The starting design was a nanobody (VHH) of 121 residues, modelled against a largely helical face of an archaeal target, the Nitrosopumilus output domain-containing protein.

Target sequence: MVENKGIPSSQELVAIAIEDALNEMGDPTLEIVSNRLFQEYRCSLLDCADHPDYLANVLKEIFGYAHIAIVEKIRNNLGEFAYEEPVEEFVRVLSK

Starting nanobody: EVQLVESGGGLVQAGGSLRLSCAASGFTVSDAYMDWYRQAPGKQRVVVASIVTGRPPEYSNSVKGRFTISRDNAKNTVYLQMNSLKPEDTAVYYCAALFTGPVTGKLRFYWGQGTQVTVSS

Predicted starting complex, target first:
């Protein structure tokens, strides 16, 4: 095992922020979004750090305008990390 | 207690019109993201119309130009006017709301029980 267990990667931080926002909305929201990302883009939640555009498209398709509130919650879940690269770029593209 | 109660569904001939209503209680519709979804037999539930304060309504391509989402804030009610109905529009229609709970600060997502729309050819 070569991963740094003491400091989460940017991919892990992003995945946790997405999971937390979707879990607030109740079952089975996380499963629905994860399955759509995989079906349309072969993209996991960990991969979303590198593909904010895929996540934005999936959320818009599933939720319509309600995706705006979900994106804002994801940004808030990232807290201070939203202002540090590479997470800042993820947030910027996701929010467009 | 949050409730969404849909009404106005029924049987209509192709080319006809229906107006669905979604009466909301426990929150204010002008503070929420309000959607209409539909679910045809054996299909996934899909959004057909979206409304939120400050933005123009949005529609799926399959209903654009035929359906109109609107709301009456005084009655705390959202509507879906469905014109030029086709057999493909046959589905259960659900009203849905997403908002930040004022006490909890958490995202709250609610569905109604749905109302059946059947369009005969």

Numbering is sequential along each chain and follows no antibody scheme. The binder's CDR1 and CDR2 loops gathered around target Tyr65, while CDR3 lay over target Glu24 and Met25. From the framework, Tyr37 hydrogen-bonded to the backbone of target Ile62, and Gln44 to target Arg36.

Each variant was made from the best design so far, called the template. All structures and binding effects were computed rather than measured, and may be mistaken.

## Y33H and R55M

Binder Tyr33 in CDR1 rested against target Tyr65, Ala66, Ile68 and Ala69, and Arg55 in CDR2 against Tyr65 and Ile68. Together, Y33H and R55M were predicted to impair binding severely. No reliable pose emerged. The smaller, more polar histidine may have covered this nonpolar patch poorly, but either substitution could have contributed.

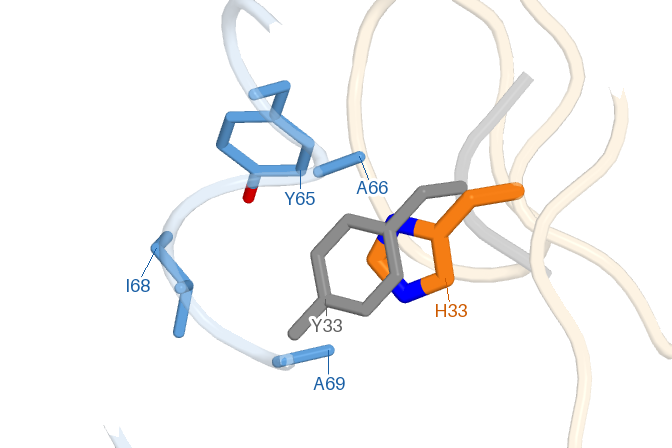
Y33H is shown with the old side chain gray, the new one orange, and target Tyr65, Ala66, Ile68 and Ala69 blue. Here and below, any dashes link polar atoms that lie close in one sampled model; some don't hold up in repeat predictions, and the text doesn't count them.

## D35A and S50R

D35A removed a binder carboxylate that grazed target Phe63 and Ala66, while S50R replaced a CDR2 serine that touched target Tyr65 and hydrogen-bonded to its backbone. The modelled interface deteriorated sharply, leaving the new contacts uncertain. Arginine may have been too long for the serine's place, although its effect was not isolated.

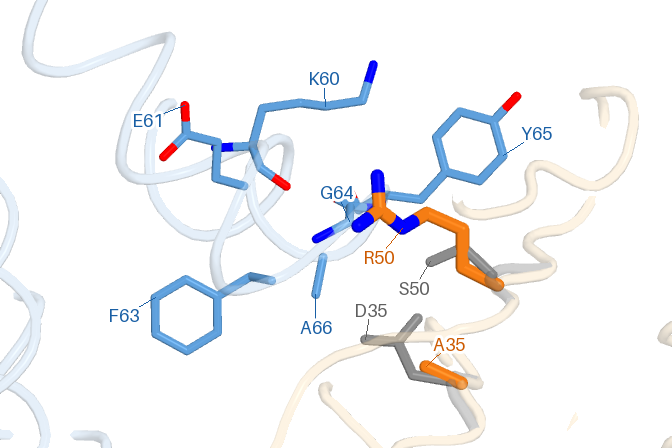
S50R and D35A are overlaid on the template's pose near target Phe63, Gly64, Tyr65 and Ala66.

## Y33N

Y33N alone removed the binder ring that covered target Tyr65, Ala66, Ile68 and Ala69. This variant was expected to be a weaker binder and could not be placed with confidence. A short, polar amide probably could not replace the ring's broad packing surface.

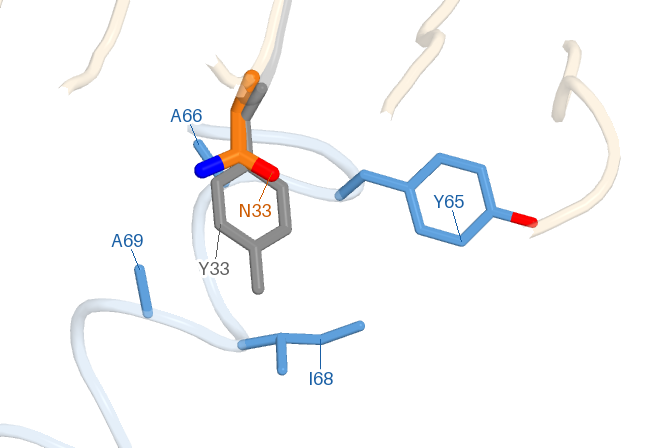
Y33N appears beside target Tyr65, Ala66, Ile68 and Ala69.

## S50H

S50H put an imidazole where the binder's serine had bonded to the backbone of target Tyr65. The substitution was predicted to impair binding greatly. Although the pose was unresolved, a plausible reason was that the ring could not reproduce the hydroxyl's hydrogen bond at such close quarters.

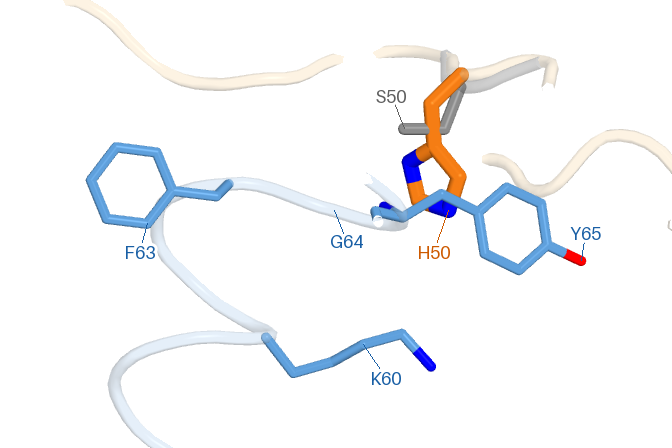
S50H is drawn with target Lys60, Phe63, Gly64 and Tyr65.

## R55V and L107F

R55V shortened the binder side chain lying on target Tyr65 and Ile68. L107F enlarged a CDR3 leucine that touched target Met25 and Lys73 and bonded through its backbone to Glu24. The modelled interface deteriorated, with no dependable geometry to inspect. Lost reach at position 55 or crowding at 107 could have been responsible.

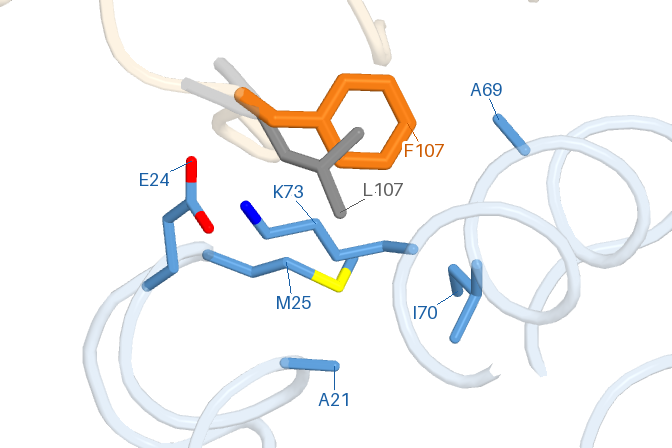
L107F is shown among target Glu24, Met25, Ala69, Ile70 and Lys73.

## Y33R and F109I

Two binder rings were replaced: Y33R changed the one on the target patch around Tyr65 and Ala69, and F109I the one in CDR3 that touched target Met25. The result was expected to be a much weaker binder, and its placement was uncertain. A flexible, charged arginine may have suited the nonpolar patch poorly, but this pair alone could not apportion the loss.

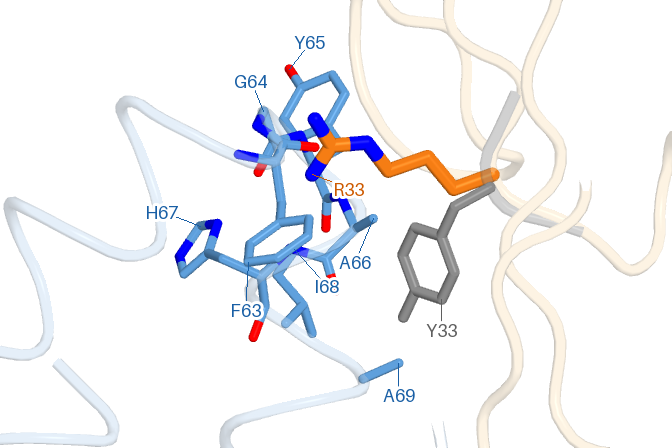
Y33R is superimposed on the template's pose beside target residues Phe63 through Ala69.

## S50Y

S50Y exchanged the binder's small hydrogen-bonding partner for the target Tyr65 backbone for a phenol. Binding was predicted to be severely impaired, and no trustworthy pose was found. Tyrosine kept a hydroxyl but held it much farther out, suggesting that size mattered here, as with histidine and arginine.

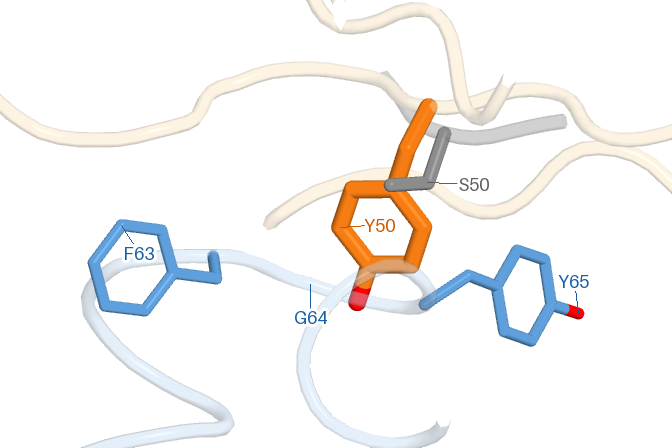
S50Y appears with target Phe63, Gly64 and Tyr65.

## R55S

Binder Arg55, which lay along target Tyr65 and Ile68, was changed alone in R55S. The modelled interface deteriorated. The new contacts could not be established, but serine presumably lacked the reach of arginine, whose methylenes and flat guanidinium can both lie against an aromatic ring.

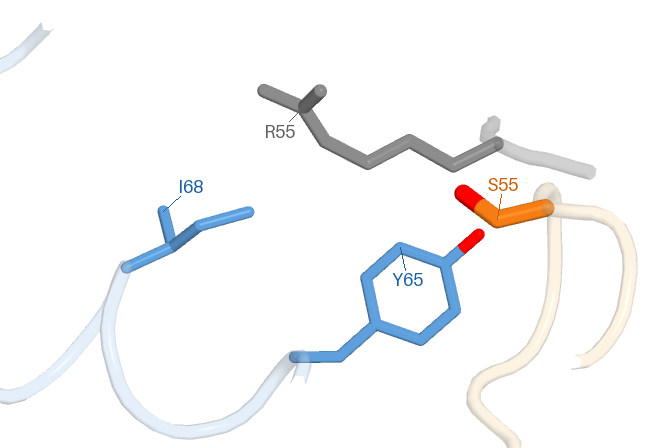
R55S is shown beside target Tyr65 and Ile68.

## Y33K and K106R

Y33K replaced the binder ring over target Tyr65 and its neighbours, while K106R kept a positive charge at the CDR3 position touching target Glu24. A far weaker binder was expected, with no settled pose. Losing the ring seemed the likelier cause, given Y33N, though K106R was not tested separately.

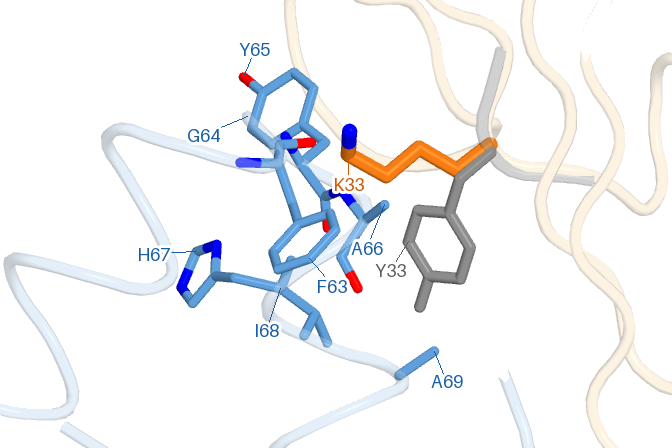
Y33K is laid over the template's pose near target residues Phe63 through Ala69.

## P56I and L107R

The backbone of binder Pro56 hydrogen-bonded to target Tyr65; Leu107 bonded likewise to target Glu24 and leaned on Met25 and Lys73. With P56I and L107R, the modelled interface deteriorated greatly and could not be defined reliably. Removing proline may have loosened CDR2, or arginine may have been unwelcome between a methionine and a positively charged lysine.

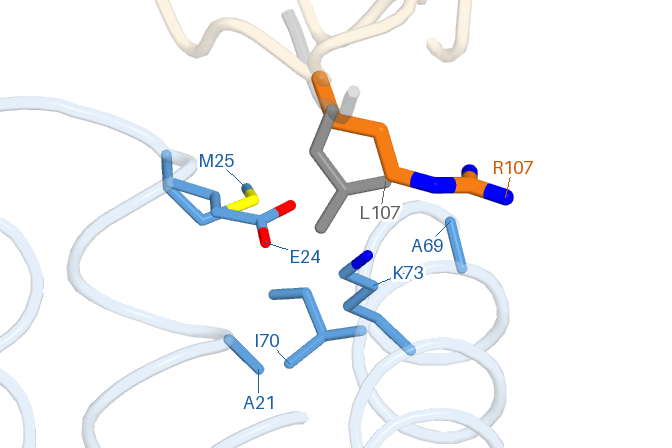
L107R is drawn among target Glu24, Met25, Ala69, Ile70 and Lys73.

## Y33I

Y33I offered a branched hydrocarbon in place of the binder ring on target Tyr65, Ala66, Ile68 and Ala69. It was predicted to impair binding. The pose remained doubtful, but the result suggested that hydrophobicity could not substitute for tyrosine's length and flat shape.

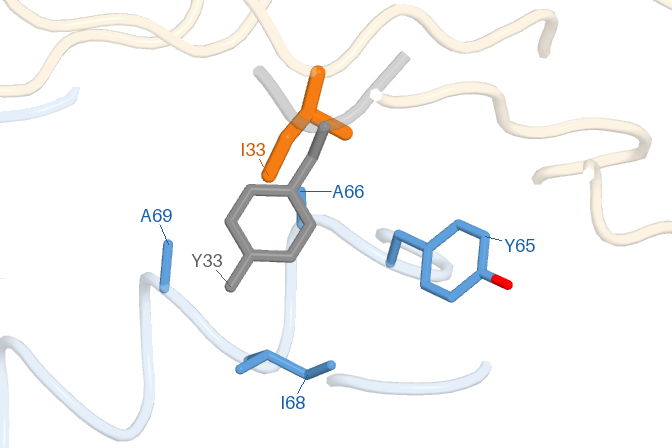
Y33I appears next to target Tyr65, Ala66, Ile68 and Ala69.

## Y33M and F109V

Y33M put a flexible thioether at the binder position covering the target's Tyr65 patch, and F109V shrank the side chain touching target Met25. This variant was expected to bind much more weakly and had no convincing placement. The loss fitted a preference for tyrosine at 33, although valine's share was unknown.

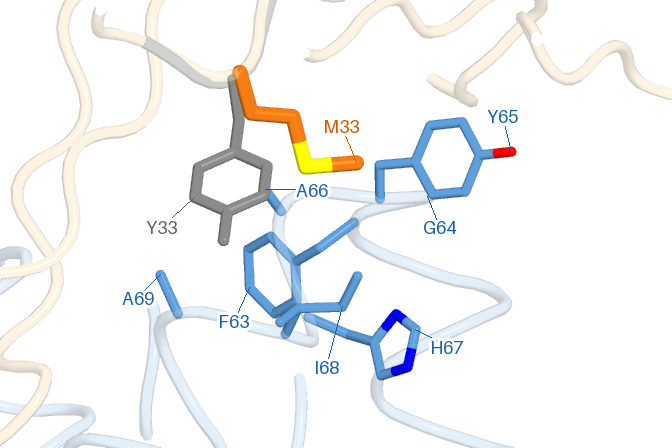
Y33M is overlaid on the template's pose with target residues Phe63 through Ala69.

## F109I

F109I, previously paired with Y33R, now changed only the binder ring resting on target Met25. The modelled interface improved, and this variant became the template. Ile109 kept the Met25 contact and added target Phe63, while binder Leu107 gained packing against target Ala69. The compact, branched side chain may have let CDR3 settle more snugly. The earlier pair's loss therefore pointed to Y33R.

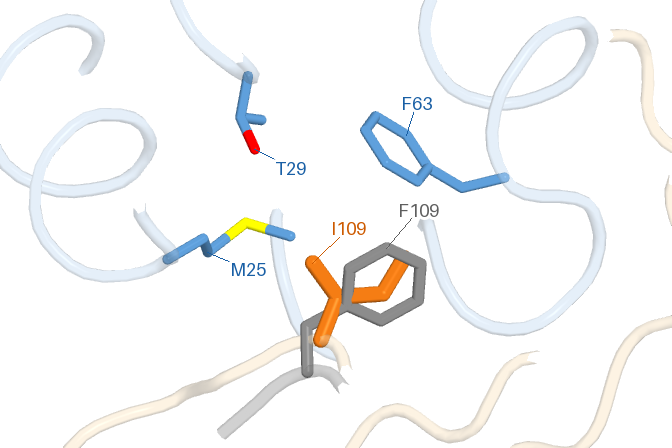
F109I is shown with target Met25, Thr29 and Phe63.

## D31T

D31T removed a negative charge from a binder CDR1 position that had no persistent contact with the target. The substitution was predicted to impair binding and was not kept. Threonine made no lasting contact either, so the contacts did not explain the result.

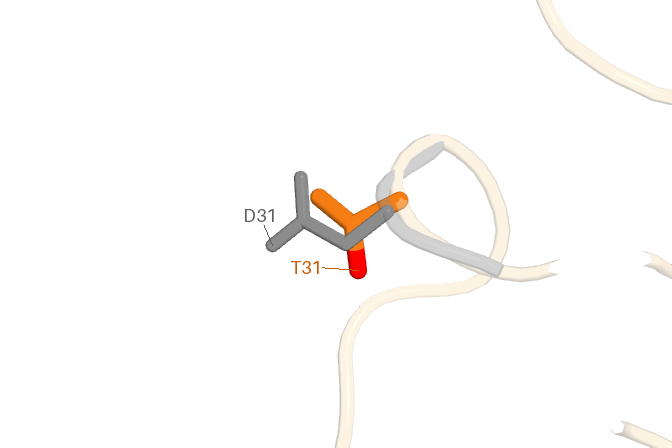
D31T is shown with no target residue near enough to draw.

## I51A and G101D

I51A trimmed a binder CDR2 residue that only brushed target Tyr65, and G101D added a carboxylate at a CDR3 position with no regular target partner. The variant was expected to be a stronger binder, and both substitutions joined F109I in the template. Neither new residue gained a contact, although binder Leu98 regained the packing on target Ile70 seen in the starting design. An indirect change in loop shape was possible, but neither substitution could be credited alone.

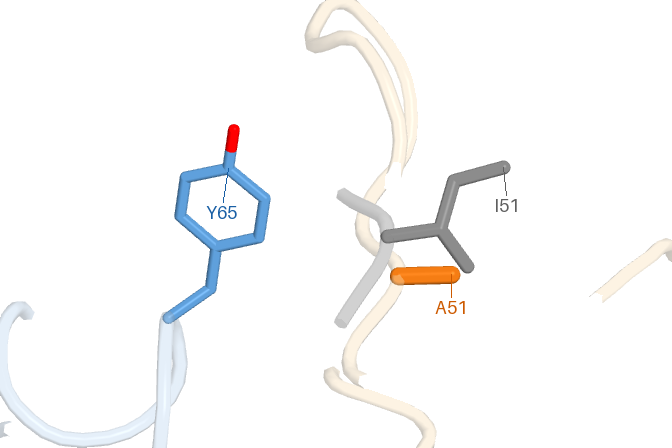
I51A appears beside target Tyr65.

## Y33I and A51Y

In this template, binder Tyr33 lay on target Tyr65, Ala66 and Ala69, and Ala51 scarcely reached Tyr65. Combining Y33I with A51Y made the modelled interface deteriorate sharply. Ile33 kept Tyr65 and Ala66 but lost Ala69, Tyr51 remained marginal, and binder Leu98 lost target Met25 and Ile70. The disturbance thus seemed to spread to CDR3, though its source was not isolated.

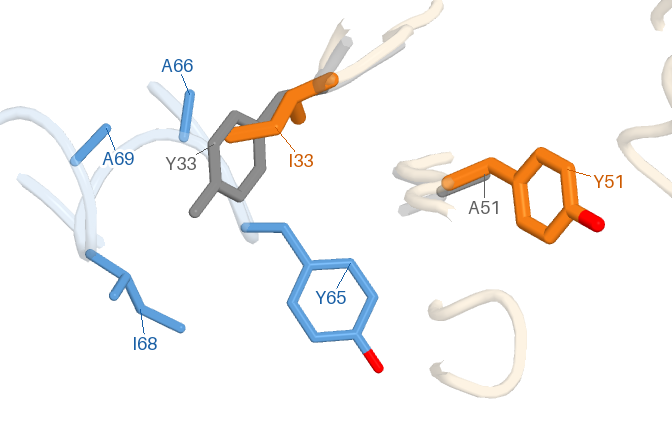
Y33I and A51Y are drawn with target Tyr65, Ala66, Ile68 and Ala69.

## L98V

L98V shortened a binder CDR3 side chain that touched target Met25, Ala66 and Ile70. It was predicted to improve binding and was carried forward. Val98 retained Met25 and Ala66 but gave up Ile70, so its own contacts did not explain the gain. A smaller nonpolar residue may have eased the fit of the surrounding loop.

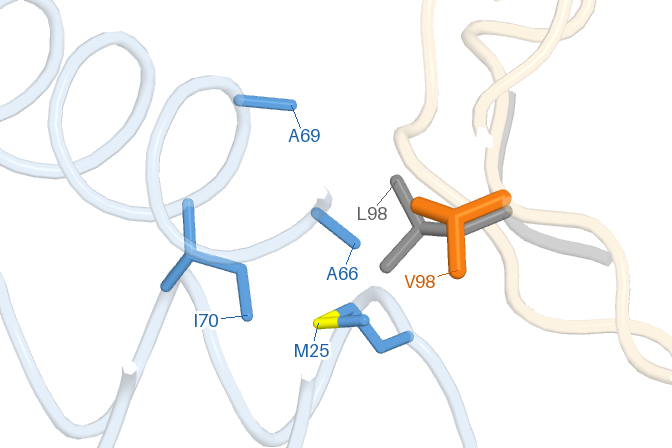
L98V is shown among target Met25, Ala66, Ala69 and Ile70.

## K106S

K106S replaced the binder lysine lying against target Glu24 with a short, neutral side chain. Predicted binding was essentially unchanged, and the template kept its lysine. Serine still touched Glu24, suggesting that the positive charge contributed little despite its acidic neighbour.

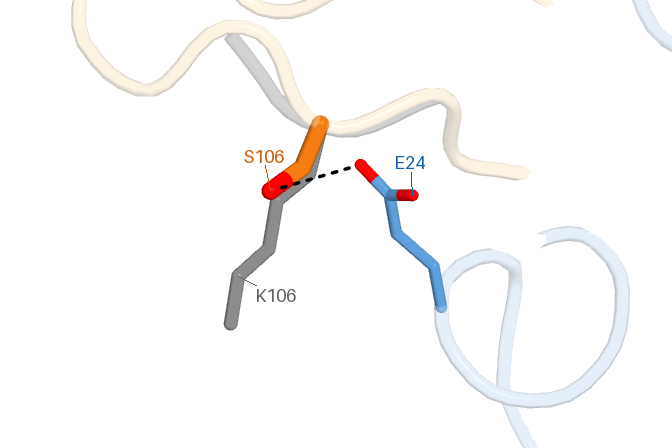
K106S appears beside target Glu24.

## The resulting design

The best design carried I51A, L98V, G101D and F109I, and was expected to be a much stronger binder than the starting nanobody.

Final sequence: EVQLVESGGGLVQAGGSLRLSCAASGFTVSDAYMDWYRQAPGKQRVVVASAVTGRPPEYSNSVKGRFTISRDNAKNTVYLQMNSLKPEDTAVYYCAAVFTDPVTGKLRIYWGQGTQVTVSS

Its interface was modelled with confidence and preserved both framework hydrogen bonds and the cluster around target Tyr65. In CDR3, Leu107 now made a backbone-to-backbone hydrogen bond with target Met25 and packed against Met25, Ala69 and Ile70. Binder Arg108 also touched Met25.

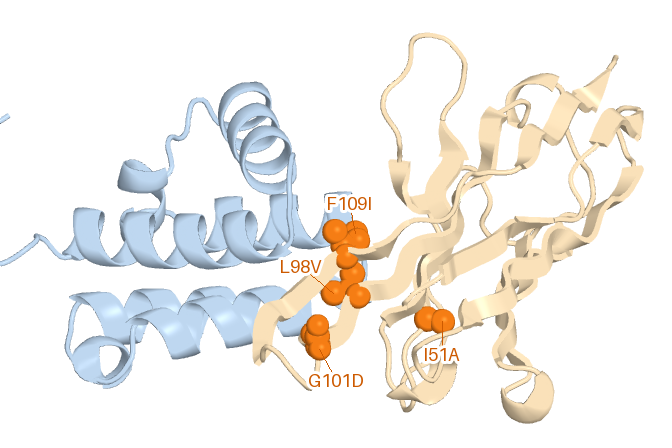
The final complex is shown with the target pale blue, the binder pale orange, and side chains that differ from the start as orange spheres.

The predictions favored a binder that enclosed two target side chains, Tyr65 and Met25. Around Tyr65, they preferred a broad tyrosine ring at binder position 33, a small hydrogen-bonding serine at 50 and a long arginine at 55. Around Met25, they preferred compact, branched hydrocarbons, valine at 98 and isoleucine at 109, alongside Leu107. Position 106 accepted either lysine or serine, and Ala51 with Asp101 was favored as a pair despite making little direct contact.

The changes to avoid, on these predictions, were replacing binder Tyr33 with polar, charged or aliphatic residues, enlarging Ser50, shortening Arg55, and exchanging Asp31 for threonine. Replacing Pro56 or putting a larger residue at 51 or 107 also looked unfavorable, though that evidence came only from paired substitutions.